# Side-chain mutations in a minibinder against a Microvirga protein

The target was a peptidoglycan-binding domain-containing protein from Microvirga.

Target sequence: MRPQPSRATSQASPPVEAPEPPAVESLPLTKEDISNAQEALTRLGYGVLKADGVLGLGTRRAIEAFQQRRGLPVTGRLGADTLRAIRDNRASAQP

Starting minibinder: SSADEREQRRLIRRVRRLIRRLPDPDKVRLYERNLDKAIEEFRDIPVREAIDMLKTLERIVRQ

Computed backbone of the complex, before any changes:
């Protein structure tokens, strides 16, 4: 008989001193960023993508497959962690 | 259009040839498998889109 009511809630009044600073550094994706990612995903073998800078269904599925293989949250989006992981694979492609 | 279809067929042949010349046999196998899967999907998309996908793969293989 031990309900857990104390977890109730973010009362919406958390004057959080730490807003998301990384979000400020996380610039919006450019069309070039997306196109480069599409090319990298194709090079890494996650499908044959059109590198047009548009996040279409084929690109989203390739992102999801990459995220799943790398143990990242499977979001289908090119967040900062996903972009970093894609770029790291390019730089450390097994010799 | 039939011109676009001929371009698609020529591009498939060219990309497959380029893939098979790659020095890494694991990449040959990977890219050829992905090309074959993409070709199966080409029936469901406009020919122009398939051509753009093939040009991306060609650019990668020529590096």
């Amino acid at each position: 008989m031990r309900p857990q009511p104390s977890r109730a809630t973010s009362q919406a009044s958390p004057p959080v001193e730490a807003p998301e600073p990384p979000a400020v550094e996380s610039l919006p994706l450019t069309k070039e960023d997306i196109s480069n990612a599409q090319e990298a995903l194709t090079r890494l073998g996650y499908g044959v993508l059109k590198a047009d800078g548009v996040l279409g269904l084929g690109t989203r599925r390739a992102i999801e497959a990459f995220q799943q293989r790398r143990g990242l949250p499977v979001t289908g989006r090119l967040g900062a962690d996903t972009l970093r992981a894609i770029r790291d694979n390019r730089a450390s492609a097994q010799p | 259009s039939s011109a676009d279809e001929r371009e698609q067929r020529r591009l498939i042949r060219r990309v497959r040839r380029l893939i098979r010349r790659l020095p890494d046999p694991d990449k040959v196998r990977l890219y050829e498998r992905n090309l074959d899967k993409a070709i199966e999907e080409f029936r469901d998309i406009p020919v122009r889109e398939a051509i753009d996908m093939l040009k991306t793969l060609e650019r990668i293989v020529r590096q």

All structures and outcomes described here were computed, and none was measured in the laboratory.

1. Mutating binder isoleucine 60 to leucine was predicted to destabilize the complex severely. Ile60, in the binder's third helix, had rested against target Glu39, Thr42 and Arg43, whereas the variant could not be placed reliably. Leucine has the same volume but branches farther from the backbone, so shape probably mattered. The starting design remained the incumbent, the best so far.

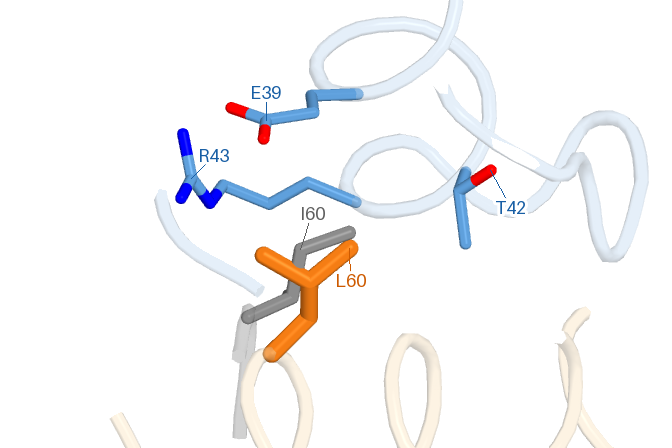
Isoleucine 60 to leucine beside target Glu39, Thr42 and Arg43, with the old side chain gray, the new one orange and the target's residues blue. Throughout, dashed lines are the polar contacts of just the one model drawn; only those that persist from model to model count as bonds in the text.

2. Changing leucine 30 to methionine and alanine 38 to lysine was expected to reduce affinity greatly. These residues of the binder's second helix had contacted target Gly45 and Val48, respectively, and no dependable binding arrangement emerged without them. A charged lysine may suit the nonpolar Val48 poorly, but neither mutation was isolated.

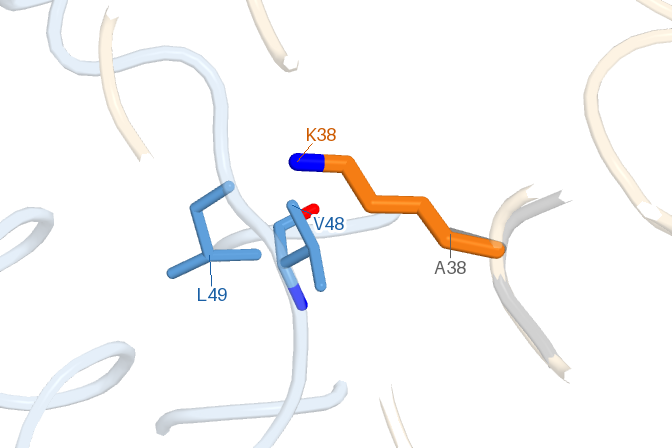
Alanine 38 to lysine, overlaid on the earlier pose, with target Val48 and Leu49.

3. Leucine 30 to arginine, with glutamate 49 to lysine, was predicted to be strongly destabilizing. Binder Leu30 had touched target Gly45, and Glu49, in the third helix, had formed a salt bridge with target Lys50. The variant's position was uncertain. Repulsion between the lysines was a plausible cause, although the arginine may have contributed.

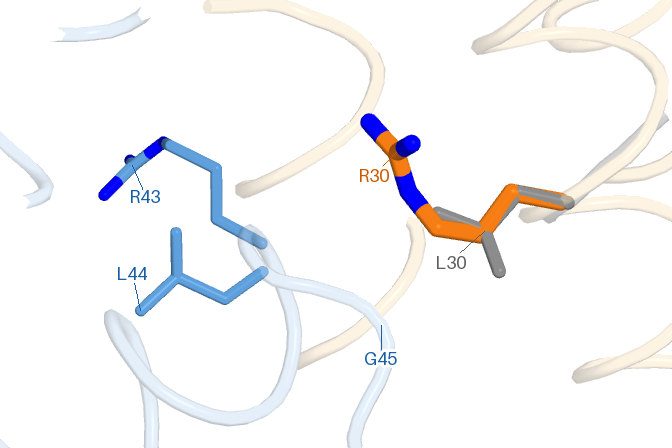
Leucine 30 to arginine, overlaid on the earlier pose, with target Arg43, Leu44 and Gly45.

4. A large loss of affinity was expected from mutating leucine 57 to glutamine. Leu57, in the binder's third helix, had lain against target Val48, and the variant found no convincing fit. A polar amide was presumably a poor substitute for a hydrocarbon in this nonpolar contact.

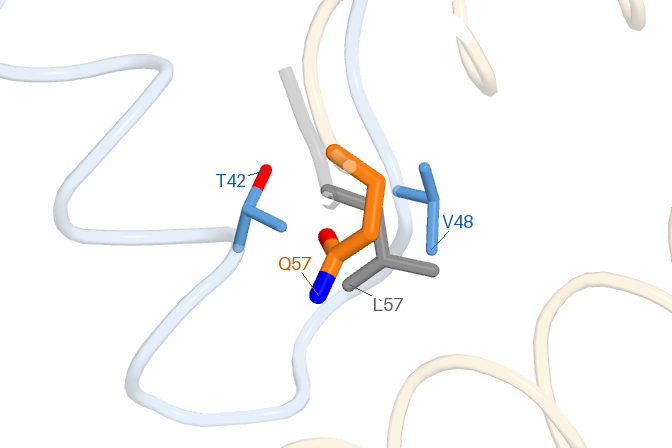
Leucine 57 to glutamine, with target Thr42 and Val48.

5. Leucine 35 to tryptophan was predicted to destabilize the complex markedly. Leu35, in the binder's second helix, had only grazed target Val48, yet the variant could not be positioned with confidence. So faint a contact did not explain the result; the bulky indole may have crowded the interface or the binder's own helices.

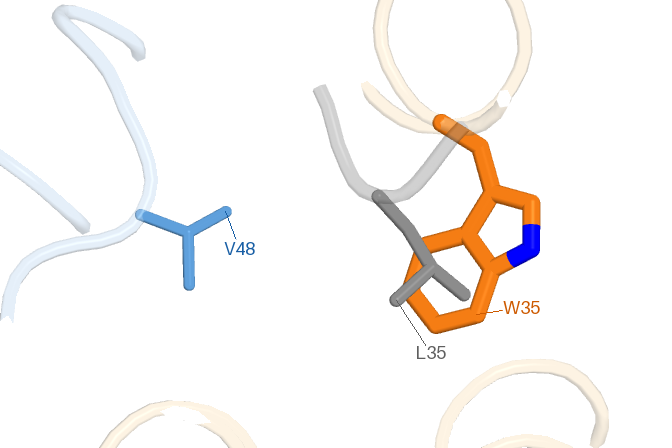
Leucine 35 to tryptophan, overlaid on the earlier pose, with target Val48.

6. Glutamate 49 to aspartate and methionine 53 to serine were together predicted to stabilize the complex. Binder Asp49 kept the salt bridge to target Lys50 but no longer packed against it. Ser53, in the third helix, retained methionine's contacts with target Val48 and Leu49, and hydrogen-bonded to the Lys50 backbone where methionine had simply leaned on that residue. Binder Leu57 also reached target Thr42. Shorter side chains may have allowed a closer approach, and both entered the incumbent.

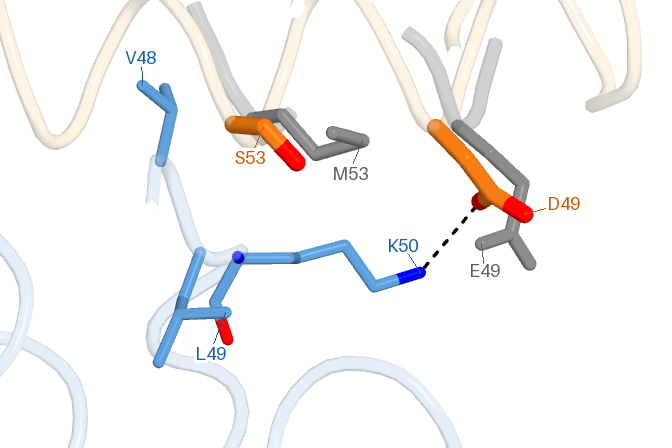
Methionine 53 to serine and glutamate 49 to aspartate, with target Val48, Leu49 and Lys50.

7. Mutating lysine 27 to arginine and asparagine 34 to leucine, both in the second helix, was expected to enhance affinity. Binder Asn34 had hydrogen-bonded to the backbone of target Gly45; leucine gave up that bond but lay across Gly45, Gly47 and Val48. Residue 27 made no persistent contact before or after. Broader nonpolar contact with the glycine-rich loop was the likelier explanation, though it was not tested alone. Both mutations were carried forward.

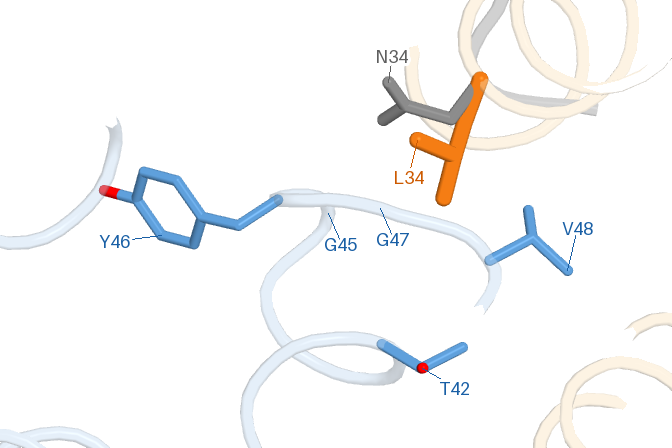
Asparagine 34 to leucine, with target Thr42, Gly45, Tyr46, Gly47 and Val48.

8. The predicted complex was greatly destabilized by leucine 34 to phenylalanine with leucine 54 to lysine. Binder Leu34 had covered target Gly45, Gly47 and Val48, while Leu54, in the third helix, had just brushed Val48. No reliable arrangement was obtained. Either a rigid ring against the loop or a charge at a possible core position of the binder could have been responsible.

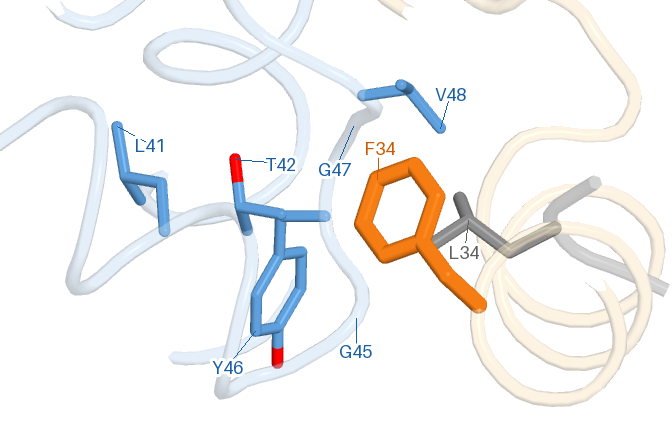
Leucine 34 to phenylalanine, with target Leu41, Thr42 and the loop from Gly45 to Val48.

9. Leucine 34 to glutamine, with serine 53 to glutamine, was expected to reduce affinity. Binder Gln34 hydrogen-bonded to the target Gly45 backbone but left Gly47 and Val48, and Gln53 lacked serine's bond to the Lys50 backbone. Binder Leu57 also lost target Thr42. New contacts, from binder Asp49 to Lys50 and from Gln63 to target Glu39, apparently did not compensate.

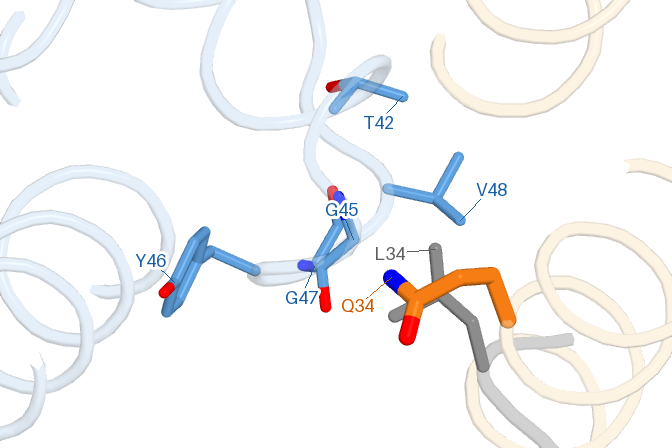
Leucine 34 to glutamine, with target Thr42, Gly45, Tyr46, Gly47 and Val48.

10. Leucine 57 to phenylalanine was predicted to destabilize the complex substantially. The ring still met target Thr42 and Val48, but its neighbors suffered: binder Ser53 lost target Leu49, and binder Thr56 lost both Thr42 and its hydrogen bond to the Leu49 backbone. The larger residue seemingly held the third helix away, so hydrophobicity alone was insufficient.

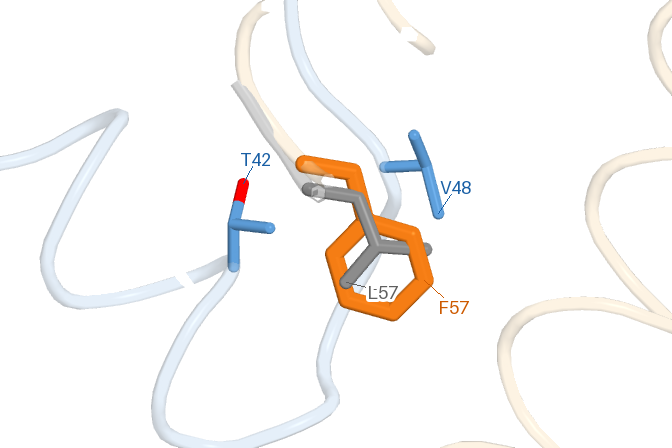
Leucine 57 to phenylalanine, with target Thr42 and Val48.

11. Expected affinity fell sharply on mutating alanine 38 to valine. The methyl group of binder Ala38 had sat against target Val48, and the variant had no well-defined placement. Branching next to the backbone may have crowded this contact, and valine also favors helices less than alanine does.

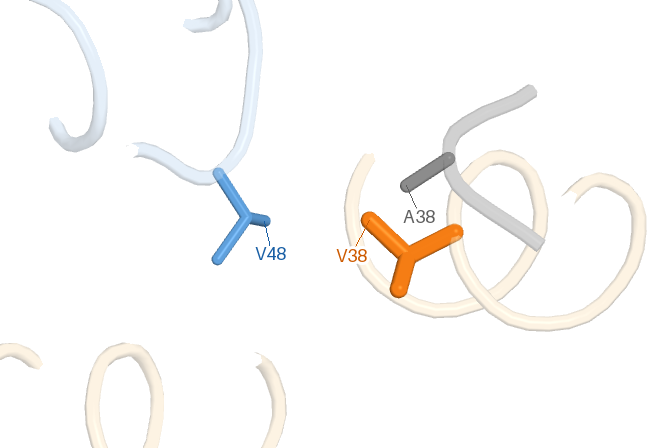
Alanine 38 to valine, with target Val48.

12. Leucine 57 to serine and arginine 59 to lysine were jointly predicted to cause a large destabilization. Binder Leu57 had contacted target Thr42 and Val48, and Arg59, in the same helix, had formed a salt bridge with target Glu39. The variant's position was unresolved. Because lysine kept the charge, loss of the leucine's nonpolar surface seemed the likelier cause.

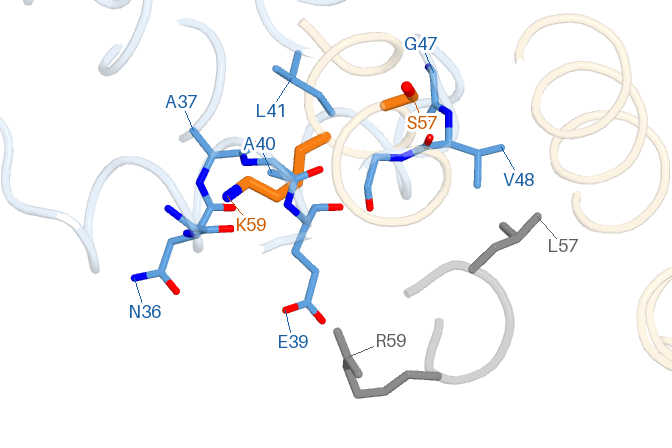
Leucine 57 to serine and arginine 59 to lysine, overlaid on the earlier pose, with target residues including Glu39, Val48 and Leu49.

13. Combining leucine 30 to valine with leucine 57 to serine was expected to reduce affinity severely. No credible fit was found. Binder Leu30 had merely skimmed target Leu44 and Gly45, whereas Leu57 had been seated on Thr42 and Val48. The serine, shared with step 12, was therefore the main suspect.

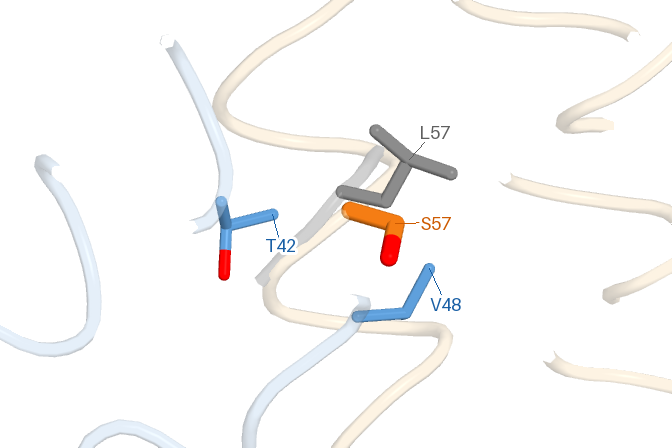
Leucine 57 to serine, overlaid on the earlier pose, with target Thr42 and Val48.

14. Isoleucine 60 to valine was predicted to stabilize the complex. Binder Val60 kept target Thr42 and Arg43 but released Glu39, which now touched binder Thr56 and hydrogen-bonded to Gln63; binder Ser53 lost target Leu49. Unlike the leucine of step 1, valine preserved isoleucine's branching near the backbone, and its smaller size may have let its neighbors settle against Glu39. This variant became the incumbent.

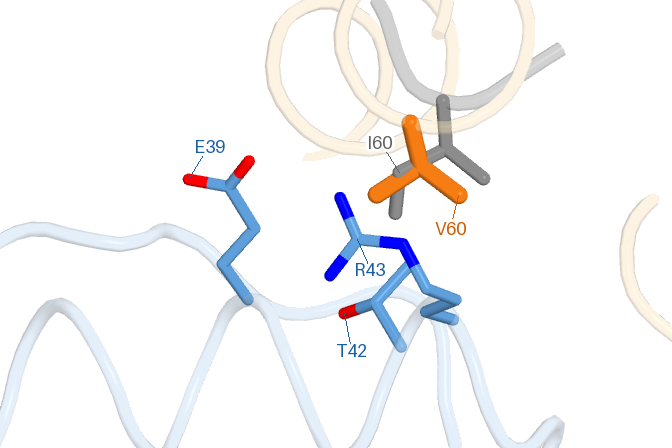
Isoleucine 60 to valine, with target Glu39, Thr42 and Arg43.

15. Leucine 30 to tyrosine was expected to reduce affinity. Where leucine had made only glancing contact, binder Tyr30 hydrogen-bonded to the backbone of target Arg43, Leu44 and Gly45 and reached Gln94 and Pro95. However, binder Tyr31 lost its packing and backbone bond with Arg43, and Arg27 lost a bond it had by then formed to the same backbone. Displacing these partners apparently outweighed the gains, which included added packing by binder Asp49, Thr56 and Val60.

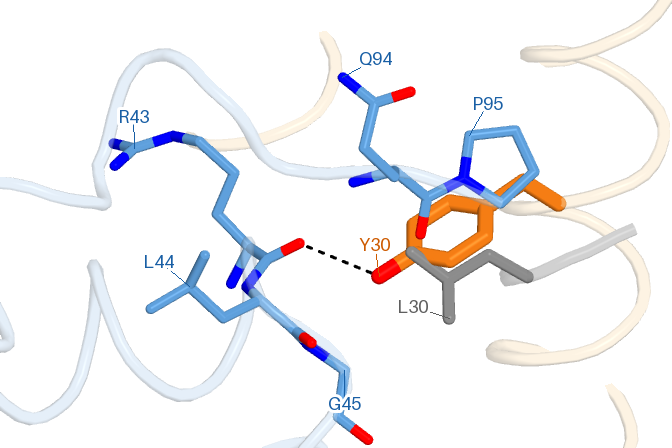
Leucine 30 to tyrosine, with target Arg43, Leu44, Gly45, Gln94 and Pro95.

16. Aspartate 26 to isoleucine, with leucine 30 to lysine, left predicted stability essentially unchanged. Binder residue 26, in the second helix, had no lasting target contact in either form. Lys30 gained a hydrogen bond to the target Arg43 backbone while binder Arg27 lost its own, suggesting an even exchange. The incumbent was retained.

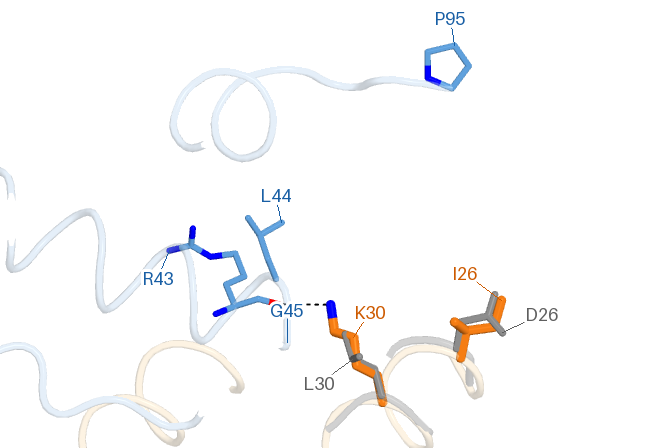
Leucine 30 to lysine and aspartate 26 to isoleucine, with target Arg43, Leu44, Gly45 and Pro95.

17. Aspartate 26 to serine and leucine 30 to tyrosine were predicted to destabilize the complex. Binder Ser26 only brushed target Pro95. Tyr30 again bonded to the target backbone from Arg43 to Gly45, and binder Arg27 and Tyr31 again lost Arg43. Although binder Asp49 and Ser53 gained contacts along the target loop, the repeated pattern pointed to competition for Arg43.

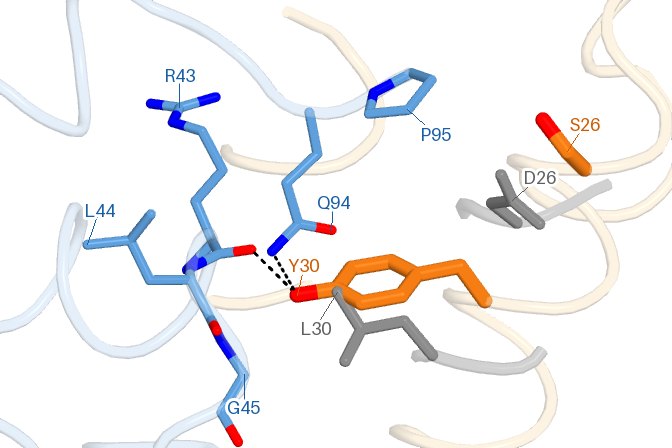
Leucine 30 to tyrosine and aspartate 26 to serine, with target Arg43, Leu44, Gly45, Gln94 and Pro95.

18. Lower affinity was expected from alanine 38 to tyrosine with arginine 59 to lysine. Binder Tyr38 still contacted target Val48, Lys59 kept the salt bridge to target Glu39 and lay against it, and binder Asp52 gained a salt bridge to target Lys50. These contacts did not explain the decline. Since this variant fared less badly than Val38, size alone could not account for the preferences at position 38.

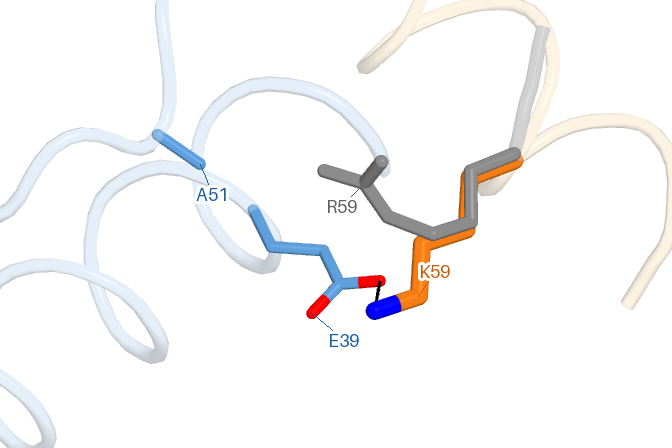
Arginine 59 to lysine, with target Glu39 and Ala51.

19. Aspartate 26 to glutamine, with leucine 57 to alanine, was predicted to destabilize the complex greatly. The variant could not be placed with any certainty. Binder Asp26 had lacked a consistent target contact, so the probable cause was that alanine was too short to replace Leu57 against target Thr42 and Val48.

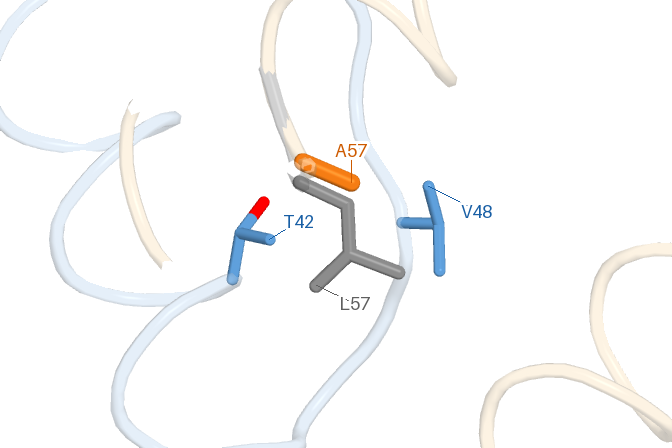
Leucine 57 to alanine, overlaid on the earlier pose, with target Thr42 and Val48.

The best design was the incumbent from step 14, which carried Arg27, Leu34, Asp49, Ser53 and Val60. Its interface was modelled with confidence, and it was predicted to form a far more stable complex than the starting design.

Final minibinder: SSADEREQRRLIRRVRRLIRRLPDPDRVRLYERLLDKAIEEFRDIPVRDAIDSLKTLERVVRQ

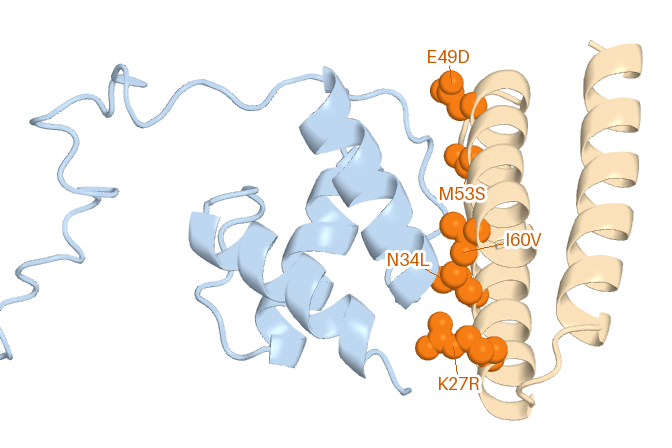
The whole final complex, with the target pale blue, the binder pale orange and the side chains that differ from the start as orange spheres.

The predictions favored closely fitted nonpolar side chains around target Thr42 and the loop from Gly45 to Val48: binder Leu57 against Thr42 and Val48, Leu34 across the glycines, Ala38 beside Val48, and the compact, branched Val60 against Thr42 and Arg43. Position 57 was especially demanding, as every variant with a larger, smaller or polar residue there fared far worse.

Around this center, the favored design offered hydrogen bonds to the target's backbone, from binder Ser53 to Lys50, Thr56 to Leu49 and Ala51, Tyr31 to Arg43, and Arg27 to Arg43 and Ala93. Complementary charges completed the interface, with binder Asp49 facing target Lys50 and Arg59 facing Glu39, while binder Gln63 bonded to Glu39 and Arg43.

The predictions argued against leucine at binder position 60, valine at 38, tryptophan at 35 and tyrosine at 30, whose new bonds came at its neighbors' expense. Less certainly, because they were tested only in pairs, they also disfavored glutamine or phenylalanine at 34, glutamine at 53, tyrosine at 38, and lysine at 38, 49 or 54.